Mutations at the interface between a nanobody and a DUF4160 protein

The target is a bacterial DUF4160 domain-containing protein. Its binding site is formed mainly by strands and loops, with a helix contributing aromatic side chains.

Target sequence: MPTVFQIGPYRFLFYASDGDEPIHIHVKREDNMAKFWIHPIRLAFNIGFSPHELRDIEKLIEENKTHVERKWNEFFGRC

The binder is a 122-residue nanobody (VHH), starting from this sequence: QVQLVESGGGVVQAGGSLRLSCAASGSTDNIVVMAWYRQAPGNVRRLVAAISGSGRYTNYEDSVRGRFTISRDNAENTVSLQMNSLKPEDTAIYYCNVLLDDEGSDIGLDSWGQGTQVTVSS

In silico complex, binder last:
């Protein structure tokens, strides 16, 4: 399960080399992919999502920010 | 596992054109994004252009919009970057990147090329 979490059709995940960058999360739906920075929450890039979907995704990230931070540290933090 | 080989870099005068190519090999069925990044000396690597795995959607950095065109050849598993009206500030090492979808693992896989130098002289 490569998913940090899934809400409706949106799957939120990390990639293996992400740990070299500031904290961020990817979101995927079908052919669509976007990347959001977390500190602060801000769109990094978008492939295919509509502006309405991006606003909805941003709200979902805001609501789950602490969970994203915890999972990032699990995958990329120093032990 | 996807291996990436970039080609097409070189030296060109301002106003000129170059076409970069990136050939993907290995397990290419899961590619969801193919992209070109660039890194100028003393700067971080940043996105130039991206294309979805289907080829349906593209995105461009503002500074290259209208000058660069990303395209994908699905039969060849190749992504290209056509660079027109080149400027000295386009000088950088250009890297090919792919993002893969693997629903069976805890973390997604990505791959990077070794980079190809583009130098635009005034």
């Amino acid at each position: 399960m490569p998913t940090v979490f899934q809400i409706g059709p949106y799957r939120f995940l990390f990639y293996a080399s992400d740990g070299d960058e500031p904290i961020h999360i990817h979101v995927k739906r079908e052919d669509n992919m976007a990347k959001f920075w977390i500190h602060p929450i801000r769109l990094a890039f978008n492939i295919g999502f509509s502006p309405h979907e991006l606003r909805d995704i941003e709200k979902l990230i805001e609501e789950n920010k602490t969970h994203v931070e915890r999972k990032w540290n699990e995958f990329f933090g120093r032990c | 596992q996807v291996q990436l080989v970039e080609s097409g870099g070189g030296v060109v005068q301002a106003g000129g054109s170059l076409r970069l190519s990136c050939a993907a090999s290995g397990s290419t069925d899961n590619i969801v994004v193919m992209a070109w990044y660039r890194q100028a000396p003393g700067n971080v690597r940043r996105l130039v252009a991206a294309i979805s795995g289907s080829g349906r959607y593209t995105n461009y950095e503002d500074s290259v919009r209208g000058r660069f065109t990303i395209s994908r050849d699905n039969a060849e598993n190749t992504v290209s970057l056509q660079m027109n009206s080149l400027k000295p500030e386009d000088t950088a090492i250009y890297y090919c990147n792919v993002l893969l979808d693997d629903e069976g693992s805890d973390i997604g896989l990505d791959s990077w090329g070794q980079g190809t130098q583009v130098t635009v002289s005034s």

All structures and effects on binding are computed estimates, and none has been tested experimentally. Numbering is sequential along each chain and follows no antibody scheme. Each trial mutates the best design so far, called the parent, and is compared with it.

In the starting model, the binder's CDR3 runs along target F14 to S17, reaches target F75 and F76, and forms salt bridges with target R11 and K28. CDR2 meets target D31 and N46 to G48, CDR1 rests against target K28 and M33, and binder framework residue L47 touches target F45.

In trial 1, when Y to F at position 57 is introduced into CDR2, predicted binding holds steady. The tyrosine lies against target D31, I47 and G48. Phenylalanine, which lacks the hydroxyl, keeps I47 and G48 but loses D31, suggesting that the hydroxyl adds little. The starting design remains the parent.

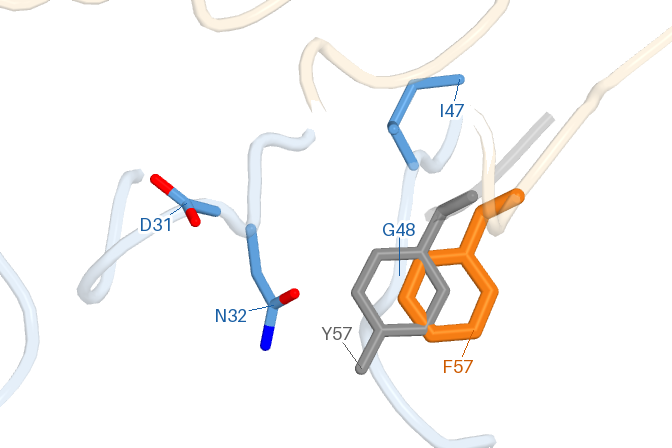
Y to F at position 57, with the old side chain in gray, the new one in orange, and target D31, N32, I47 and G48 in blue. Dashes in these pictures mark polar contacts in a single prediction; the discussion ignores those that don't recur across predictions.

In trial 2, G to I at position 104 with S to A at position 105 is expected to leave affinity intact. In CDR3, position 104 has no stable target contact in either form, and position 105 only grazes target M1 and P2, so the added nonpolar surface apparently finds no partner. Binder D106 loses its contact with target F75. Neither mutation is kept.

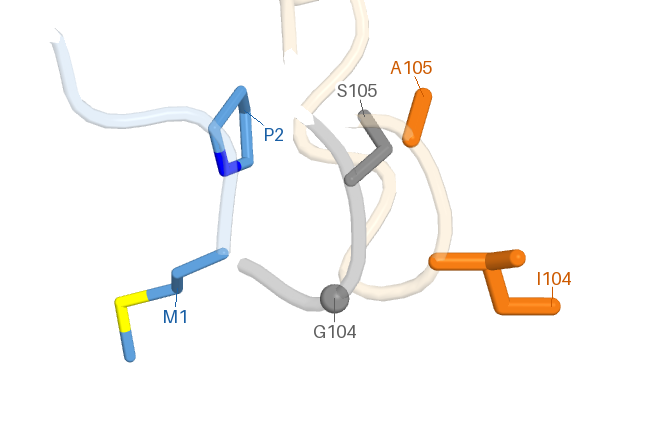
G to I at position 104 and S to A at position 105, with target M1 and P2.

In trial 3, predicted affinity after A to L at position 50 and Y to K at position 57 is greatly improved. At position 50 in CDR2, alanine touches only target I47, whereas leucine reaches F45 as well, plausibly covering more of this hydrophobic strand surface. The lysine gives up the tyrosine's contacts with target D31 and G48, stays against I47 and hydrogen bonds to N32. The gain belongs to the pair, and both mutations enter the new parent.

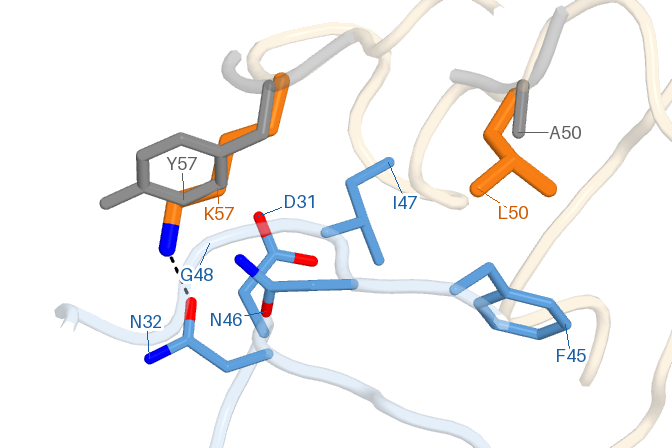
A to L at position 50 and Y to K at position 57, with target D31, N32 and F45 to G48.

In trial 4, L to S at position 50 leaves the binder's modeled hold looser. The small, polar serine still touches target I47 but no longer reaches F45. Binder K57 also leaves target I47, and binder N59 trades its hydrogen bond to the target N46 backbone for simple packing. Leucine appears both to cover the patch and to support neighboring contacts, and it stays.

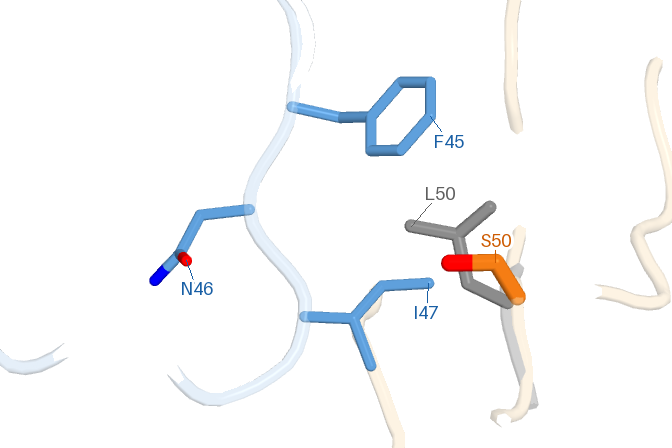
L to S at position 50, with target F45, N46 and I47.

In trial 5, when G to P at position 53 is introduced into CDR2, predicted binding declines. Glycine brushes target D31, while proline makes no lasting contact. Binder S54 loses its hydrogen bond to target D31, and binder D110 loses contact with target Y15. Proline's restricted backbone may distort the loop that presents S54. Glycine is retained.

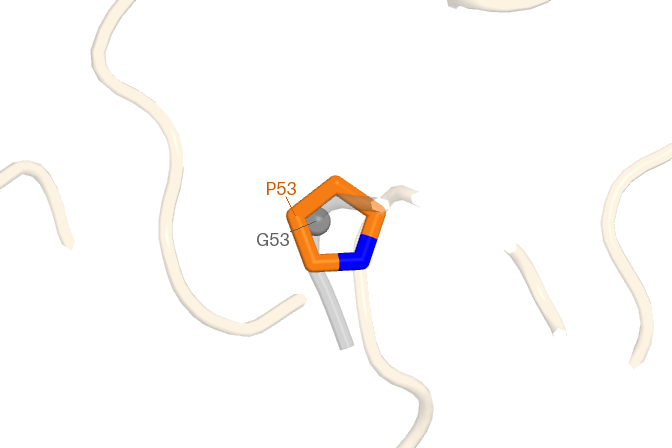
G to P at position 53, with no target residue near enough to be drawn.

In trial 6, D to G at position 102 is expected to leave affinity about the same. This CDR3 aspartate makes only marginal contact with target M1 and P2, and the glycine only with target R11, so the side chain seems dispensable. Binder I107 loses contact with target F14 at no evident net cost. The parent is unchanged.

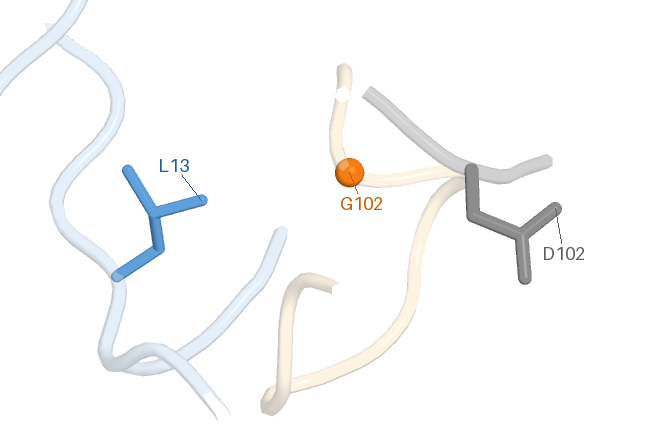
D to G at position 102, with the old binder overlaid on the new pose and target L13 shown.

In trial 7, predicted affinity after D to Y at position 110 is reduced. The CDR3 aspartate sits against target Y15 and S17 and hydrogen bonds to both the backbone and the side chain of S17. Tyrosine lies along target Y15, A16 and S17 without those bonds, and binder V32 shifts from target K28 to M33. Ring packing seems a poor substitute for polar pairing at this loop, and the mutation is dropped.

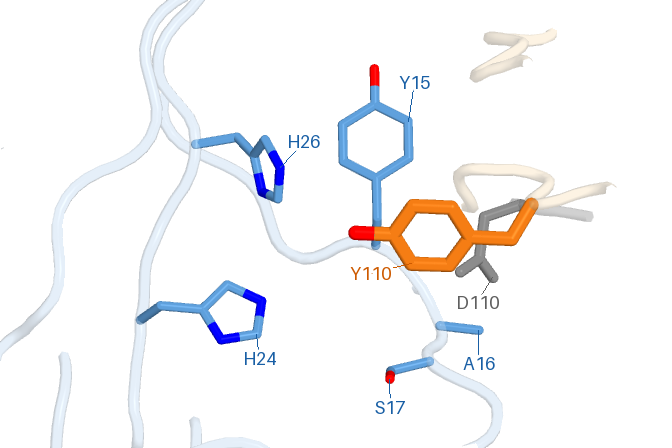
D to Y at position 110, with target Y15, A16, S17, H24 and H26.

In trial 8, D to E at position 110 leaves the modeled hold tighter. Glutamate keeps packing and a hydrogen bond with target S17. It loses target Y15 and the bond to the S17 backbone, but its own backbone now pairs with that of target A16. Elsewhere, binder L99 gains target M33, and binder D101 gains contact with target P2 and a hydrogen bond to target Y15, while binder V32 and I107 lose target K28 and Y15, respectively. The longer acid may let CDR3 settle well enough to outweigh the nearby negative charge of target E21. This design becomes the parent.

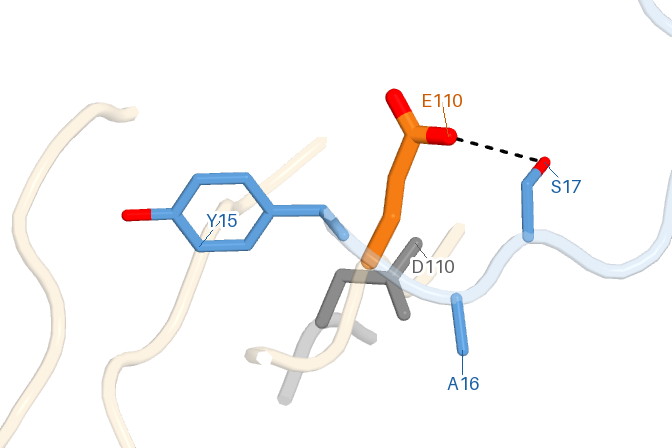
D to E at position 110, with target Y15, A16 and S17.

In trial 9, when S to Y at position 52 is introduced into CDR2, predicted binding declines. Serine hydrogen bonds to target D31, whereas tyrosine spreads over target D31, N32, M33 and I47 without that bond. Binder S54 also loses its bond to D31, and binder L99 leaves target M33. New hydrogen bonds join binder K57 to the target D31 backbone, and binder E110 and S111 to target D18. These apparently do not replace what the small hydroxyl side chains offer D31, and serine stays.

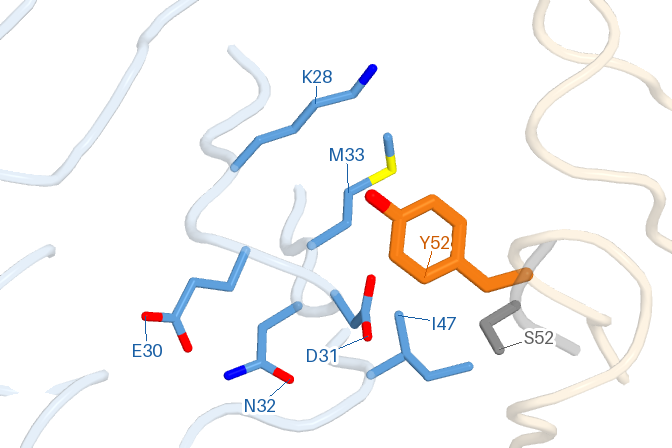
S to Y at position 52, with target K28, E30 to M33, and I47.

In trial 10, E to D at position 103 is expected to leave affinity intact. Either acid only skims target M1, which suggests that side-chain length matters little at this point in CDR3. The contact between binder L47 and target F45 lapses. The mutation is not carried forward.

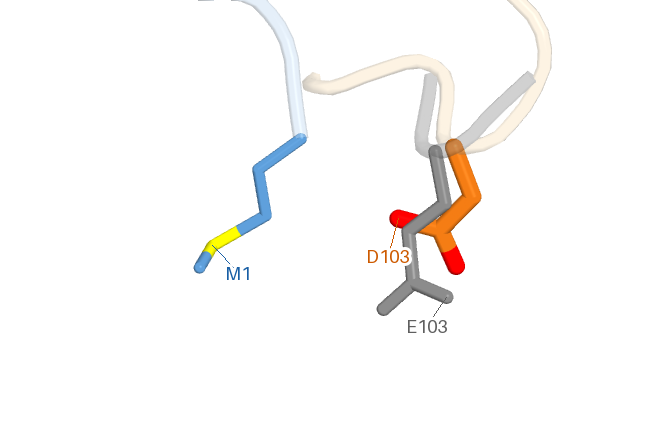
E to D at position 103, with target M1.

In trial 11, predicted affinity after S to Y at position 52 and D to F at position 101 is sharply reduced. In the parent, binder S52 bonds to target D31, while D101 in CDR3 forms salt bridges with target R11 and K28, hydrogen bonds to Y15 and touches P2. The variant cannot be placed reliably on the target, so its contacts are unknown. Because the tyrosine alone costs less in trial 9, the further loss points to the phenylalanine, which cannot pair with the positive charges. Both mutations are discarded.

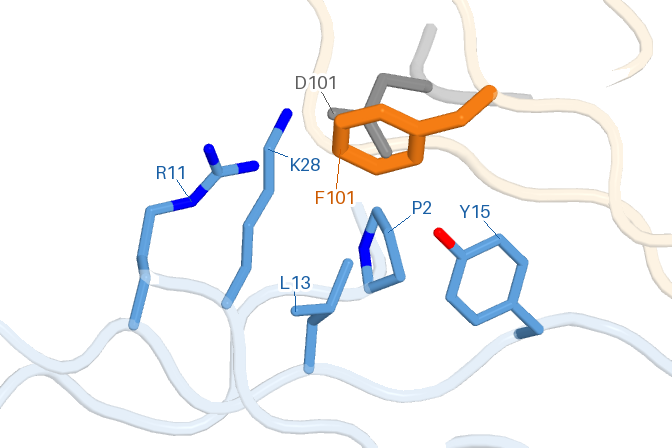
D to F at position 101, with target P2, R11, L13, Y15 and K28.

In trial 12, D to N at position 102 leaves the modeled hold as it was. Both aspartate and its neutral counterpart make only glancing contact with target P2. Together with the glycine in trial 6, this suggests that the charge here is not needed. The parent stands.

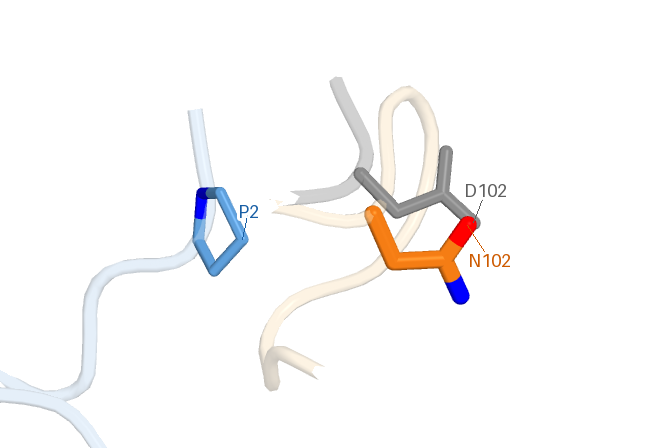
D to N at position 102, with target P2.

In trial 13, when L to V at position 109 is introduced into CDR3, predicted binding holds steady. Although its neighbors in the binder pair with the target backbone, this residue only brushes target Y15 and A16 in either form. Shortening it probably removes little useful packing. Leucine remains.

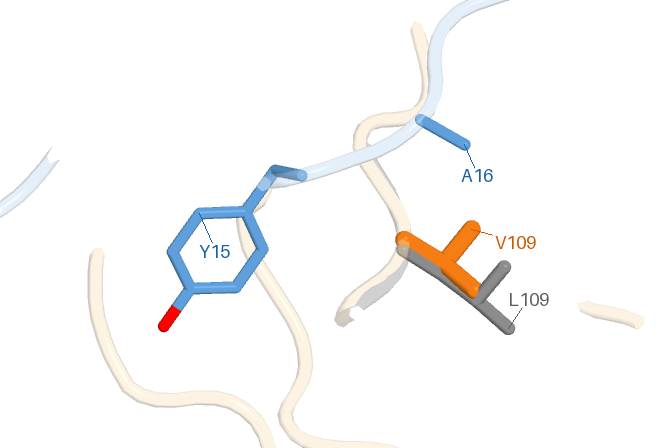
L to V at position 109, with target Y15 and A16.

In trial 14, S to T at position 52 with D to T at position 101 is expected to lower affinity greatly. Binder T52 touches target I47 instead of bonding to D31. Binder T101 rests against target Y15 but lacks the aspartate's hydrogen bond to it, its contact with P2 and its salt bridges with R11 and K28. Further along CDR3, D106 and E110 lose hydrogen bonds to target T3 and S17, respectively, and binder I107 leaves target F14. Lost polar pairing is a likely cause, though the share of each mutation is unknown. Neither is kept.

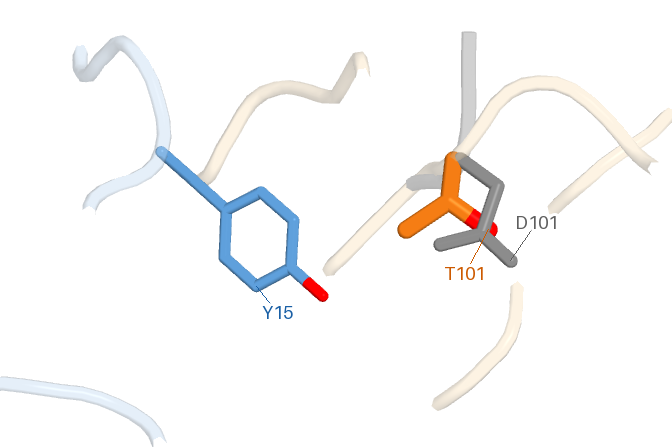
D to T at position 101, with the old binder overlaid on the new pose and target Y15 shown.

In trial 15, predicted affinity after I to Y at position 51 and L to R at position 99 is much reduced. In the parent, I51 in CDR2 hardly meets target I47, while L99 in CDR3 lies against target Y15 and M33. The variant yields no dependable model of the complex. Arginine may be ill suited to that largely nonpolar surface, or tyrosine may disturb CDR2, and the trial cannot separate these effects. The parent is retained.

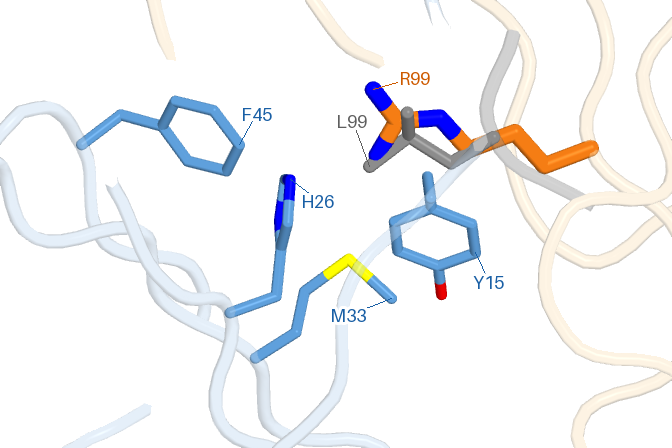
L to R at position 99, with target Y15, H26, M33 and F45.

In trial 16, L to V at position 99 leaves the modeled hold far looser, and the bound arrangement is again uncertain. Valine is hydrophobic too, but it is shorter and branches closer to the backbone. Spanning target Y15 and M33 therefore seems to require leucine's reach or shape as well as its nonpolar character. Leucine stays.

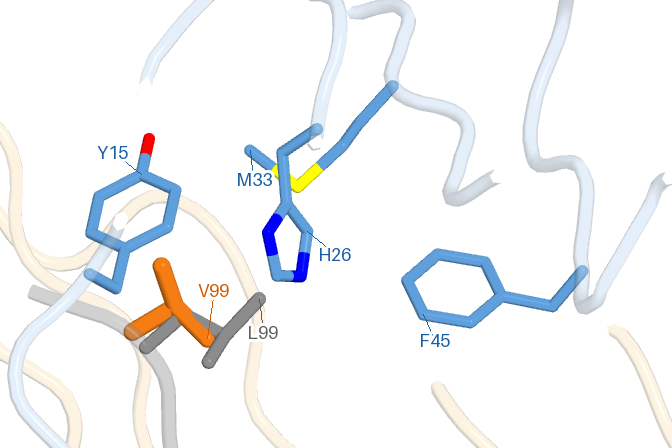
L to V at position 99, with target Y15, H26, M33 and F45.

In trial 17, when V to A at position 32 is introduced into CDR1, predicted binding improves. Valine presses against target Y15 and M33, whereas alanine only grazes these and K28. Meanwhile, binder D101 gains packing against target Y15, and binder E103 against target M1. The smaller side chain may give CDR3 room to sit closer. The alanine variant becomes the parent.

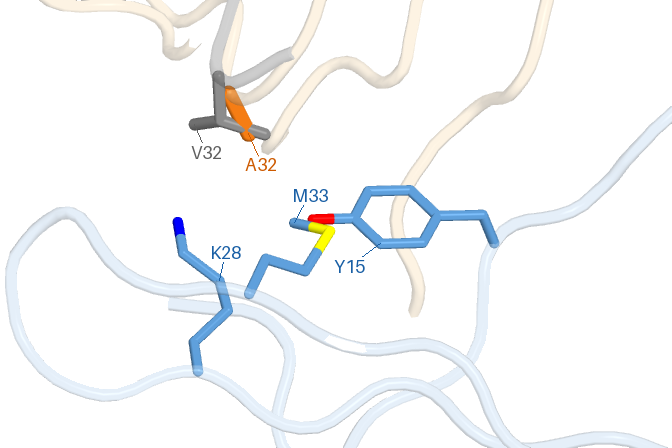
V to A at position 32, with target Y15, K28 and M33.

In trial 18, L to K at position 109 is expected to leave affinity intact. Lysine, like leucine, has little contact with target Y15 and A16, although binder E103 slips away from target M1. Tolerance of both valine and lysine suggests that this side chain lies largely outside the interface. The mutation is not adopted.

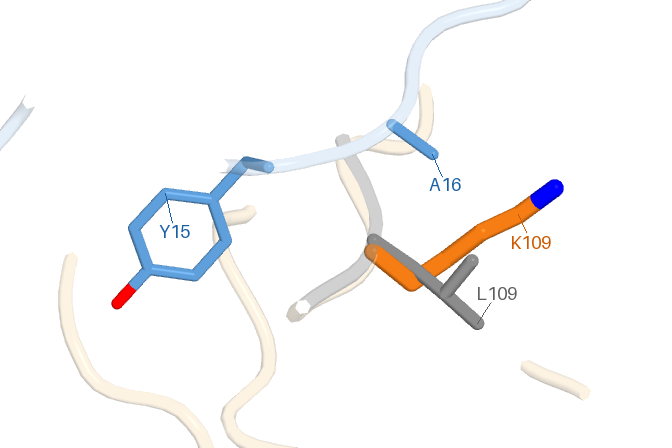
L to K at position 109, with target Y15 and A16.

In trial 19, predicted affinity after A to M at position 32 is reduced. Methionine settles against target K28 and M33, which alanine only skims, but binder D101 loses its packing against target Y15 and binder L47 leaves target F45. As with valine, bulk here seems to come at the expense of more useful contacts. Alanine is retained.

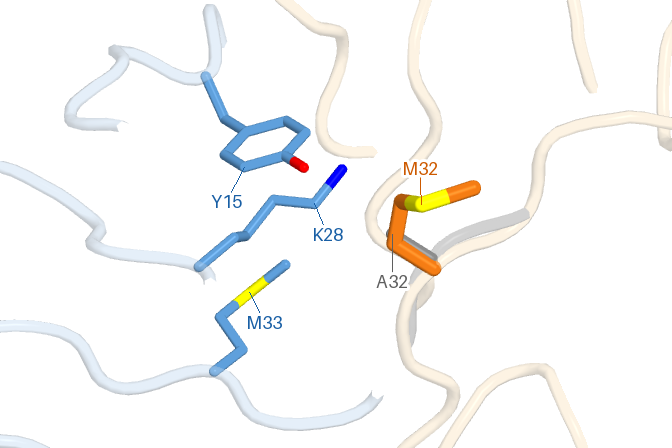
A to M at position 32, with target Y15, K28 and M33.

The best design overall comes from trial 17 and is predicted to bind far better than the start. It carries V to A at position 32, A to L at position 50, Y to K at position 57 and D to E at position 110.

Final sequence: QVQLVESGGGVVQAGGSLRLSCAASGSTDNIAVMAWYRQAPGNVRRLVALISGSGRKTNYEDSVRGRFTISRDNAENTVSLQMNSLKPEDTAIYYCNVLLDDEGSDIGLESWGQGTQVTVSS

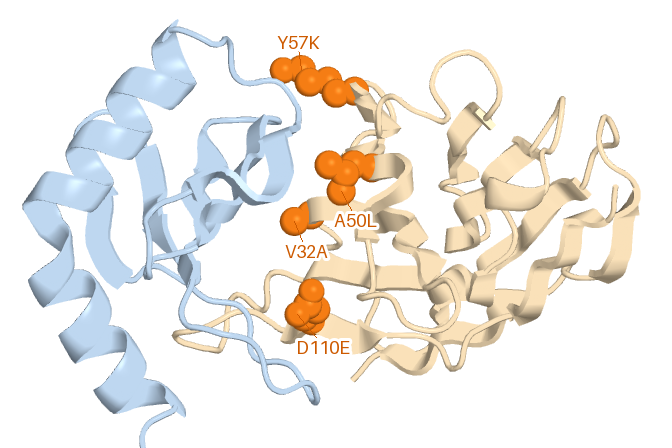
The final complex, with the target in pale blue, the binder in pale orange, and side chains that differ from the start as orange spheres.

Against this target, the predictions favor a CDR3 that pairs backbone to backbone, with binder D106 meeting target T3, G108 meeting F14 and A16, and E110 meeting A16. Along that loop they favor aspartate at position 101 opposite target R11 and K28, and leucine at position 99 across target Y15 and M33. Position 110 does best with an acid that can hydrogen bond to target S17, with glutamate ahead of aspartate. Binder I107 lies against target F14, F75 and F76, although no trial varies it.

In CDR2, the predictions favor leucine at position 50 over target F45 and I47, and the serines at positions 52 and 54 that bond to target D31, with glycine between them. Binder K57 bonds to target N32, but its separate value is untested. In CDR1, they favor a small side chain at position 32.

The models argue against bulk at binder positions 32 and 52, serine at 50, proline at 53, a shorter side chain at 99, loss of the acid at 101 and tyrosine at 110. The substitutions tried at positions 102 to 105 and 109 make little predicted difference. Added side-chain contact appears useful only where it leaves the surrounding hydrogen bonds, salt bridges and packing well placed.